Antibody variants against RecX

The starting design is an antibody Fv set against a mostly helical face of RecX, a regulatory protein from Enterobacterales. All structures and binding effects here are computed by a model, so experiments could tell a different story.

Target sequence: MTYQELYQYAIFMLSRRDYGAVELQRRLARRIRESDREKETTTEEEHLANVMTQLLESQYLDDNRTVHSFFRSYLNKSYGPLRIRQELRAKGFPSEIIDNVLEETEVDWAELCKEVKEKKFGTQKPKDYKEKAKQIRYLQYRGFTSEYMSALF

Starting design: VH: QVQLVQSGAEVKKPGASVKVSCKASGYTSDLYFIHWVRQAPGQGLEWMGRIYMFLGRAKYAPRLQDRVTMTRDTSTSTVYMELSSLRSEDTAVYYCARRNIPEGRNQPQGFYWGQGTTVTVSS VL: DVVMTQSPLSLPVTLGQPASISCKSSQSLLSRNGNNRLNWFQQRPGQSPRRLIYKASNRDSGVPDRFSGSGSGTDFTLKISRVEAEDVGVYYCMQDRSFIYTFGQGTRLEIK

The predicted pose of the binder on its target:
Amino acid sequence: MTYQELYQYAIFMLSRRDYGAVELQRRLARRIRESDREKETTTEEEHLANVMTQLLESQYLDDNRTVHSFFRSYLNKSYGPLRIRQELRAKGFPSEIIDNVLEETEVDWAELCKEVKEKKFGTQKPKDYKEKAKQIRYLQYRGFTSEYMSALF
Amino acid sequence: QVQLVQSGAEVKKPGASVKVSCKASGYTSDLYFIHWVRQAPGQGLEWMGRIYMFLGRAKYAPRLQDRVTMTRDTSTSTVYMELSSLRSEDTAVYYCARRNIPEGRNQPQGFYWGQGTTVTVSS
Amino acid sequence: DVVMTQSPLSLPVTLGQPASISCKSSQSLLSRNGNNRLNWFQQRPGQSPRRLIYKASNRDSGVPDRFSGSGSGTDFTLKISRVEAEDVGVYYCMQDRSFIYTFGQGTRLEIK
């Protein structure tokens, strides 16, 4: 793939949704491998690096901006902080950017945990310890830790 | 650039209510809080509460929680603070404020304040 | 509530000399990420407040480098290395470690 072809593919991908820098780079690298199995990879690696540099310089890519888009999406799904961290890390965001967005948005995770529990199971306490364990597993799956559950049970 | 524009001055009698508006402009994000802070004449700053624009949830200073209500209208990016059962000691300048969380390299750091709304409670 | 206590409450300073303001909290302001959730605000006469310092030691955009913040846990200090005439006003510390924010009483800085 030429530089121009790779750049146009990257712009097409970005027109469809937001990407963190690492996620987009992975997609572009995959596209190169799928198109040119036996061609010289050194030139294509240089094209990829130049495309990434241009996207960052032009601010088409900005992890500090894009992390907020993903955070909003995960918060709208009512995910807890542990799961949001896991999802953002899987997208390749740096730990410092993840830590910052989780602290600076000042979400009351205990309040959100209570809402998630009440929406799924109602306001009544669990009837026995087996039901309690089921509810705890669900909240943990959603990304809440035991510290956010202490007032619920 | 973030701007916070508040509604105009109000004169109220004791026992009435006042509702002050704060319109945010310059951003479309709703992942932030609008804070309300008041300052009685010659006195310091008193935090009254905040509202989370995305979730519409508010936290209030315990001293005021029985008399203050904060609401938002996401379609107009406007927050309302209502204080009921007014007393002469509620005479103050009421500020709204937003902490800016930069969403990109060119977004400024800062804590932005409205111009203030004077509320006078007198018989 | 986290109680914030400032000292002094009145601070007359000679122009060009240093100034120092103390703020103490009733509880630690250290977050899980190692950030001290302490802010400093300046209010000039007749104006809305302006943030100077966040997370104890970080200057806000456009704040002169003669302002510096320090401290950790419960004890914090705002310093002005050389006071200028435009620095006249009231200075407030504020904690945002809790969801319930609280201000110090304020320190009035005046030129002597």

Numbering runs sequentially along each chain and follows no antibody scheme. The interface centres on the target's acidic stretch from Glu103 to Asp108, where a helix ends in a loop. VH Lys59, VH Arg99, VL Arg37 and VL Lys55 form salt bridges there, while VH Phe33 and VL Phe99 lie against the loop. VH Asp30 and VH Phe54 meet another helix around target Arg72. Each design is compared with the parent, the best design so far.

1. VL Arg37→His makes predicted affinity fall sharply. In the parent, this CDR-L1 arginine forms salt bridges with target Glu103, Glu104 and Glu106. Histidine is shorter and mostly uncharged, so it probably cannot engage that cluster, though the model cannot place the variant reliably enough to tell.

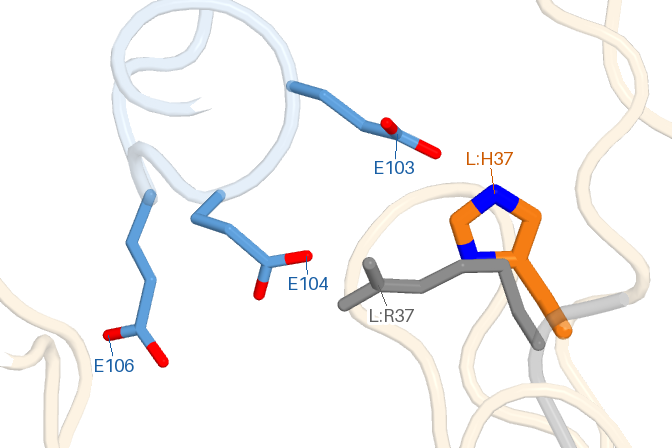
VL Arg37→His, with the old side chain in gray, the new one in orange, and target Glu103, Glu104 and Glu106 in blue. Here and below, any dashes link polar atoms that lie close in one sampled model; some don't hold up in repeat predictions, and the text doesn't count them.

2. VH Pro102→Phe + VL Phe99→Asn ranks far lower. The proline, in CDR-H3, only grazes target Asn64 and His68, whereas the CDR-L3 phenylalanine covers target Glu106, Val107 and Asp108. No dependable pose emerges. Either added bulk in CDR-H3 or loss of the ring over the target loop could be responsible.

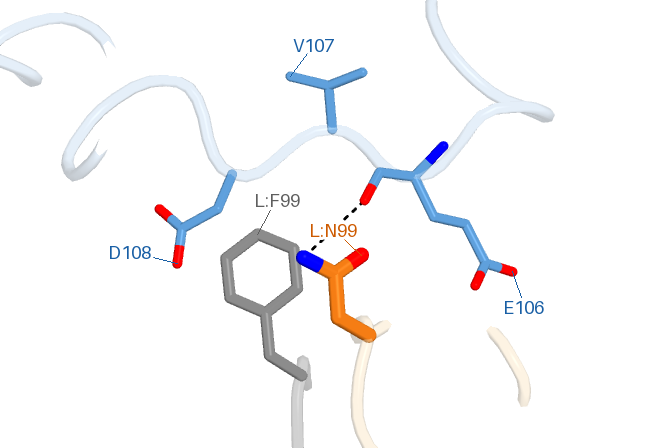
VL Phe99→Asn beside target Glu106, Val107 and Asp108.

3. With VH Phe54→Ile + VH Arg99→Asn, the design is much less likely to bind, by the model. The CDR-H2 phenylalanine rests on target Arg72, Leu75 and Asn76. The CDR-H3 arginine pairs with target Glu104 and Glu106 and hydrogen-bonds to the former's backbone. The variant's position is uncertain, and lost aromatic surface and lost charge are both plausible costs.

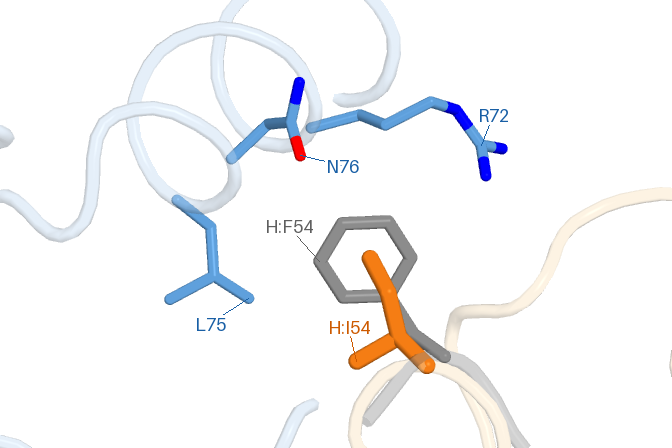
VH Phe54→Ile, overlaid on the parent's pose, with target Arg72, Leu75 and Asn76.

4. VH Glu103→His + VH Gly104→Tyr brings a large fall in predicted affinity. In the parent's CDR-H3, the glutamate lies against target His68 and the glycine skims target Asp62, Asn64 and Arg65. The new rings may crowd this surface or reshape the loop, but there is no trustworthy pose to check.

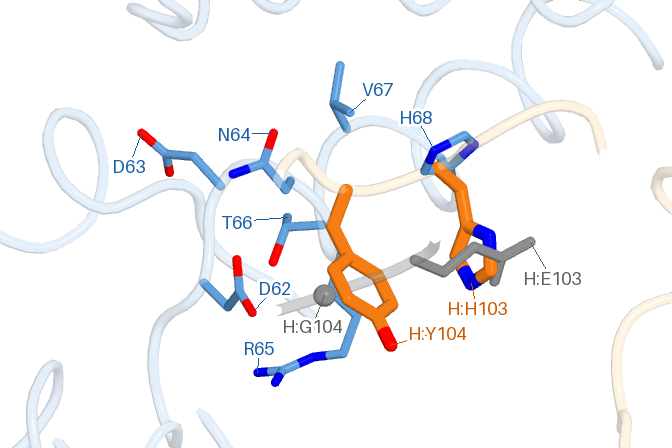
VH Glu103→His + VH Gly104→Tyr, overlaid on the parent's pose, with target Asp62 through His68.

5. VH Phe54→Gln + VH Lys59→His ranks far below the parent. In CDR-H2, a polar amide replaces the ring lying against target Leu75, and the lysine that pairs with target Asp108 is removed. The model settles on no clear placement, and the effects of the changes cannot be separated.

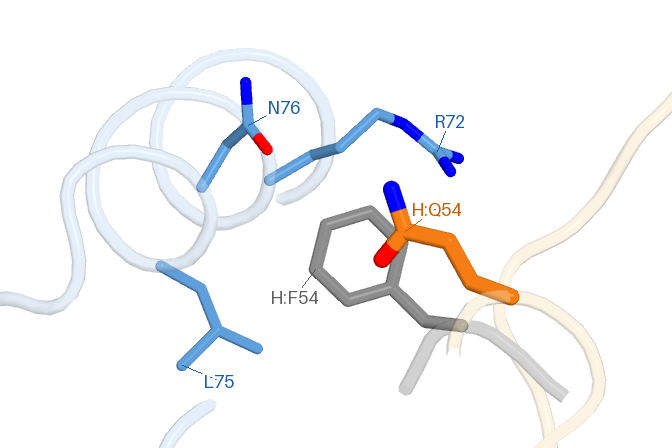
VH Phe54→Gln, overlaid on the parent's pose, near target Arg72, Leu75 and Asn76.

6. After VH Ser29→Tyr, predicted affinity falls steeply. This CDR-H1 serine hardly reaches target Arg72, and the variant cannot be placed with confidence, so the contacts do not explain the result. The starting design remains the parent.

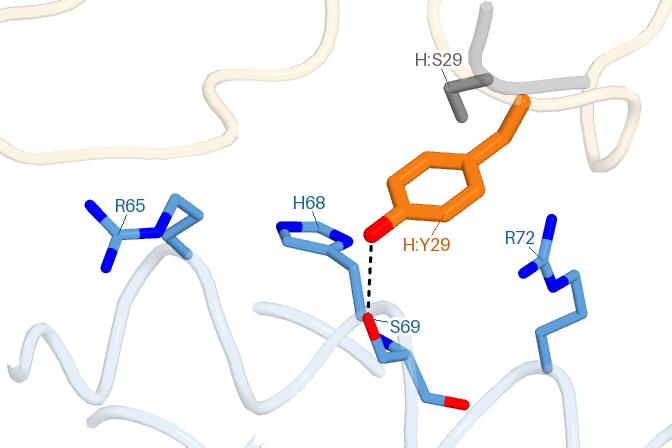
VH Ser29→Tyr near target Arg65, His68, Ser69 and Arg72.

7. With VH Tyr52→Met + VH Arg99→Lys, predicted affinity rises sharply. The CDR-H2 tyrosine presses on target Leu75 and Val107, while methionine only brushes Thr105 and Val107. Lysine keeps the salt bridge to target Glu106 but gives up arginine's bonds to Glu104. Elsewhere, VH Tyr32 gains a hydrogen bond to target His68 and packing against Glu104 and Thr105, and VH Asn106 loses its bond to target Gln59. Slimmer side chains may let the loops settle better, though neither change can be credited alone. Both are carried forward.

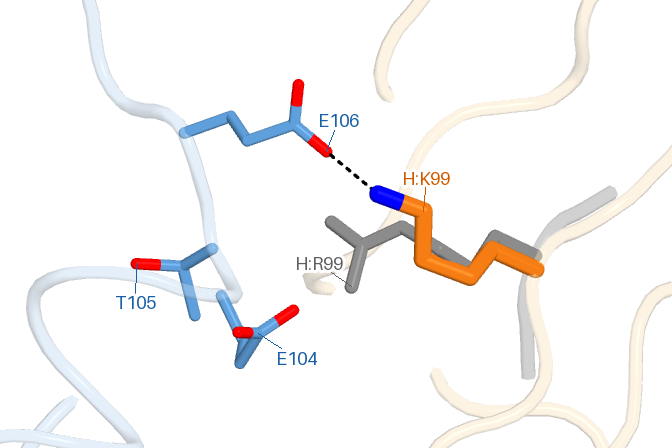
VH Arg99→Lys with target Glu104, Thr105 and Glu106.

8. VH Glu103→Pro + VL Phe99→Val ranks far lower than the new parent. The glutamate's packing against target His68 and salt bridge to Arg72 give way to a backbone hydrogen bond with Asn64. Valine scarcely reaches target Asp108, where phenylalanine covers both Val107 and Asp108. VH Tyr32 also loses its recent contacts, and gains such as a salt bridge from VH Arg105 to target Glu96 apparently do not compensate.

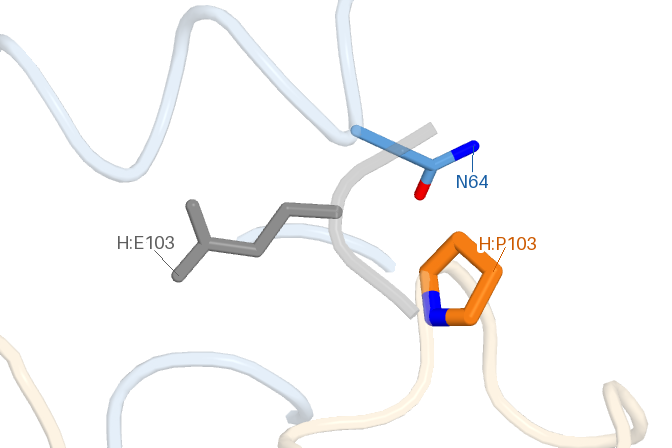
VH Glu103→Pro near target Asn64, with the parent overlaid on the new pose.

9. VH Asp30→Gln + VL Phe99→Glu is far less likely to bind, by the model. The first change removes the CDR-H1 charge that pairs with target Arg72. The second puts an acid where a ring lies against target Val107 and Asp108, which may cause repulsion. Without a reliable pose, both explanations remain inferences.

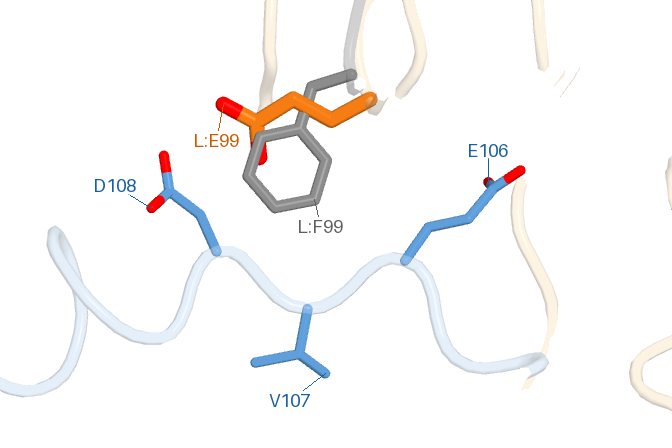
VL Phe99→Glu beside target Glu106, Val107 and Asp108.

10. VH Arg105→Tyr + VL Arg32→Asn lowers predicted affinity greatly. In CDR-H3, tyrosine retains the backbone hydrogen bond to target Asp62 but not the packing against Gln59. In CDR-L1, the salt bridge to target Glu147 disappears, and asparagine finds no lasting partner. VH Lys59 also stops packing against target Asp108. Shedding positive charge probably suits this acidic face poorly.

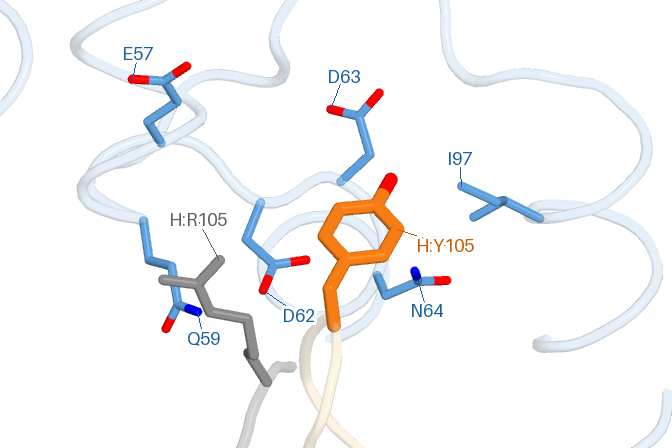
VH Arg105→Tyr with target Gln59, Asp62 and nearby residues.

11. VL Asn33→Tyr ranks higher. The CDR-L1 asparagine touches and hydrogen-bonds to target Glu103. Tyrosine gives up that bond but spreads across target Asp99, Leu102 and Glu103, and VH Lys99 gains a salt bridge to target Glu104. Broad packing along this helix seems worth more than the lost hydrogen bond. This design becomes the parent.

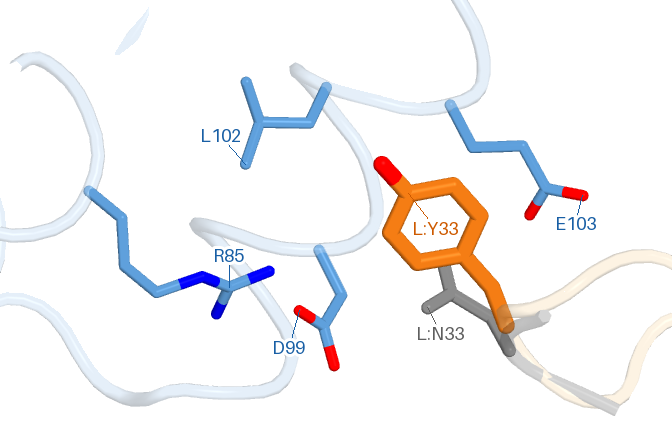
VL Asn33→Tyr with target Arg85, Asp99, Leu102 and Glu103.

12. VH Phe33→Ile + VH Glu103→Pro leaves predicted affinity about level. Isoleucine in CDR-H1 rests on target Glu106, as phenylalanine does, while proline loses the contact with target His68. VH Leu31 and VH Tyr32 shed contacts as others form, including one from the VH Pro102 backbone to target Asn100. Tolerance of proline here points to VL Phe99→Val as the likelier cost in design 8, although the backgrounds differ. Neither change is kept.

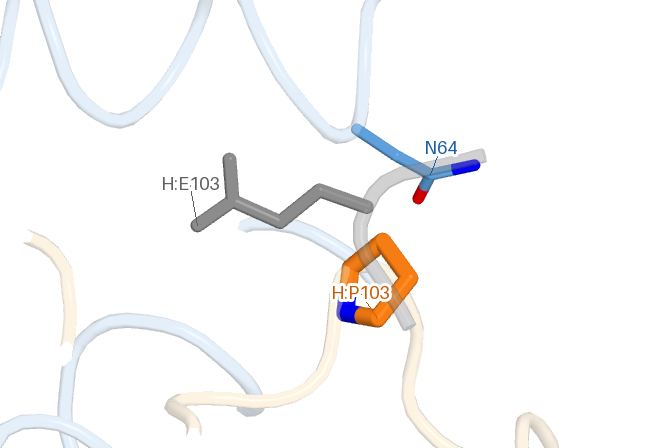
VH Glu103→Pro beside target Asn64, with the parent superimposed on the variant's pose.

13. With VL Tyr33→Gly, predicted affinity falls. Glycine has no side chain to cover target Asp99 and Leu102, and it only just meets Glu103. Nearby VL Arg37 also loses its packing against that glutamate. This supports the idea that the ring's surface matters, and the parent keeps its tyrosine.

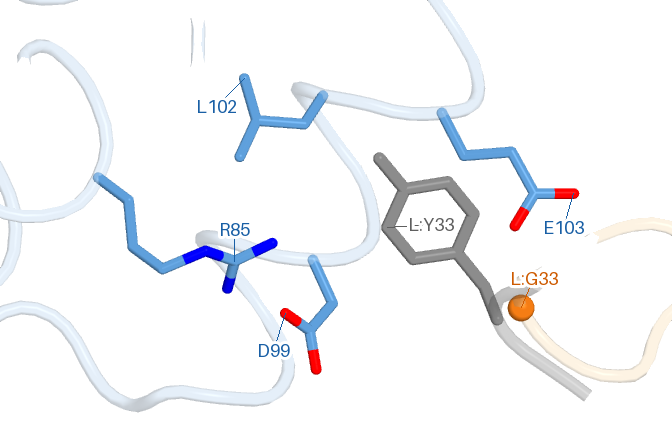
VL Tyr33→Gly with target Arg85, Asp99, Leu102 and Glu103.

14. VL Arg37→Trp ranks about the same as the parent. Arginine's salt bridges to target Glu103 and Glu104 are replaced by packing against both and a hydrogen bond to Glu103, with other contacts shifting across VH. Positive charge therefore seems dispensable here. Histidine's poor showing in design 1, on an earlier parent, may instead reflect its shorter reach. The arginine stays.

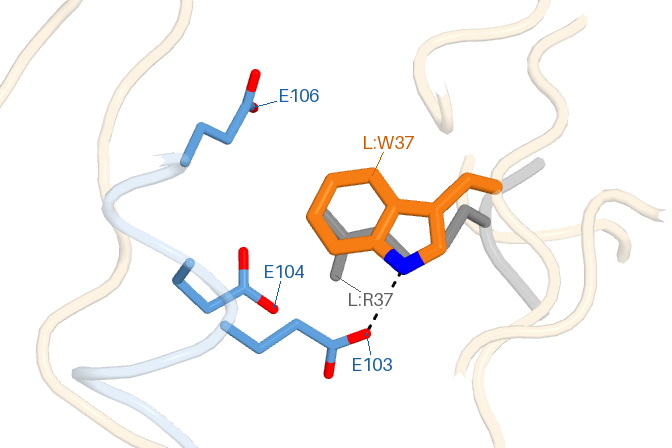
VL Arg37→Trp facing target Glu103, Glu104 and Glu106.

15. VH Gly104→Glu + VL Tyr33→Asn is less likely to bind, by the model. The glutamate, like the glycine, makes only glancing contact with target Asp62. Asparagine recovers its hydrogen bond to target Glu103 but leaves Asp99 and Leu102 uncovered, and the salt bridges from VH Arg57 to target Glu111 and from VH Lys99 to target Glu104 break. Undoing design 11 could explain the fall, so the glutamate's own effect is unclear.

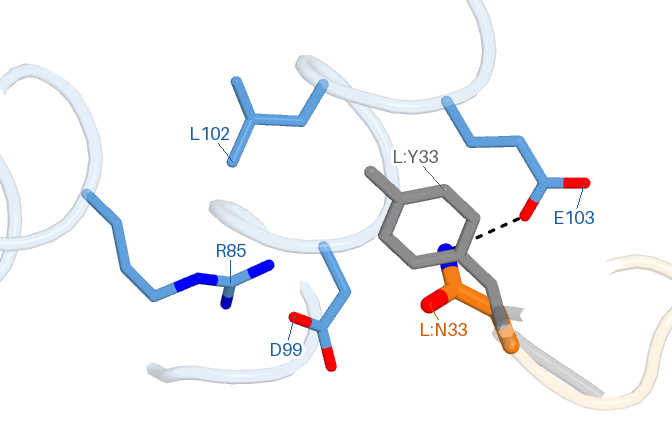
VL Tyr33→Asn with target Arg85, Asp99, Leu102 and Glu103.

16. VH Met52→Val + VL Lys55→Arg raises predicted affinity. Valine loses methionine's faint contact with the target, and in CDR-L2 arginine trades lysine's salt bridge with target Glu104 for a light touch on Asn100 and Glu104. These local contacts do not explain the gain. It may come from repacking, since VH Phe33 and VH Phe54 now meet target Thr105, and VH Phe54 takes over from VH Leu31 at target Phe71. Both changes are kept.

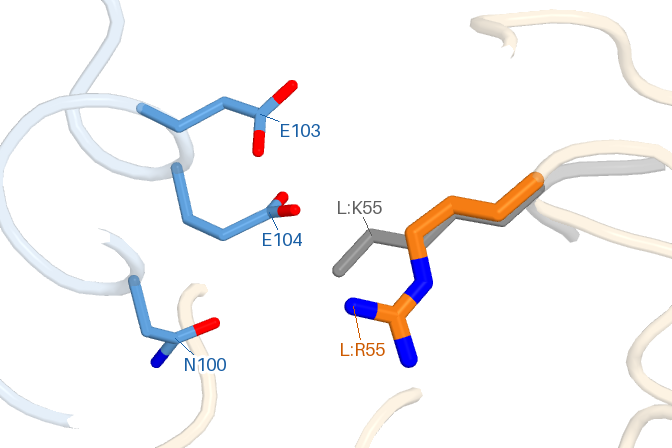
VL Lys55→Arg near target Asn100, Glu103 and Glu104.

Design 16 is the best overall, ranking far above the start with a confidently predicted interface. Relative to the start, it carries VH Tyr52→Val + VH Arg99→Lys + VL Asn33→Tyr + VL Lys55→Arg.

Final design: VH: QVQLVQSGAEVKKPGASVKVSCKASGYTSDLYFIHWVRQAPGQGLEWMGRIVMFLGRAKYAPRLQDRVTMTRDTSTSTVYMELSSLRSEDTAVYYCARKNIPEGRNQPQGFYWGQGTTVTVSS VL: DVVMTQSPLSLPVTLGQPASISCKSSQSLLSRYGNNRLNWFQQRPGQSPRRLIYRASNRDSGVPDRFSGSGSGTDFTLKISRVEAEDVGVYYCMQDRSFIYTFGQGTRLEIK

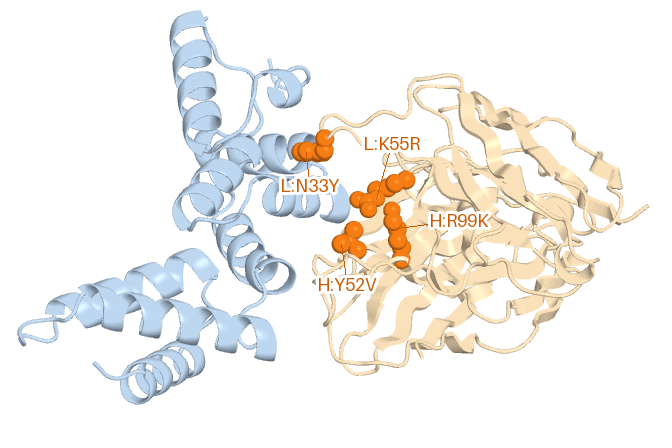
The whole final complex, with RecX in pale blue, the Fv in pale orange, and side chains that differ from the start as orange spheres.

For this face of RecX, the predictions favor long, basic side chains opposite its acids. VH Arg50 and VH Lys99 pair with target Glu106, VH Lys59 with target Asp108, VH Arg57 with target Glu111 and Glu115, and VL Arg32 with target Glu147. VL position 37 appears to need a large hydrogen-bond donor that reaches target Glu103 and Glu104, and either arginine or tryptophan serves.

They also favor aromatic packing among these charges. The clearest case is VL Tyr33 over target Asp99, Leu102 and Glu103. Paired changes suggest keeping VL Phe99 on the target's Glu106 to Asp108 loop, VH Phe54 against target Phe71 and Thr105, and perhaps VH Asp30 opposite target Arg72. The higher-ranked designs carry something smaller than tyrosine at VH position 52, though that change is never tested alone.

By the model, the changes to avoid are histidine at VL position 37, tyrosine at VH position 29 and small residues at VL position 33. Less certainly, the predictions also disfavor small or acidic replacements for VL Phe99 and the removal of several positive charges at once.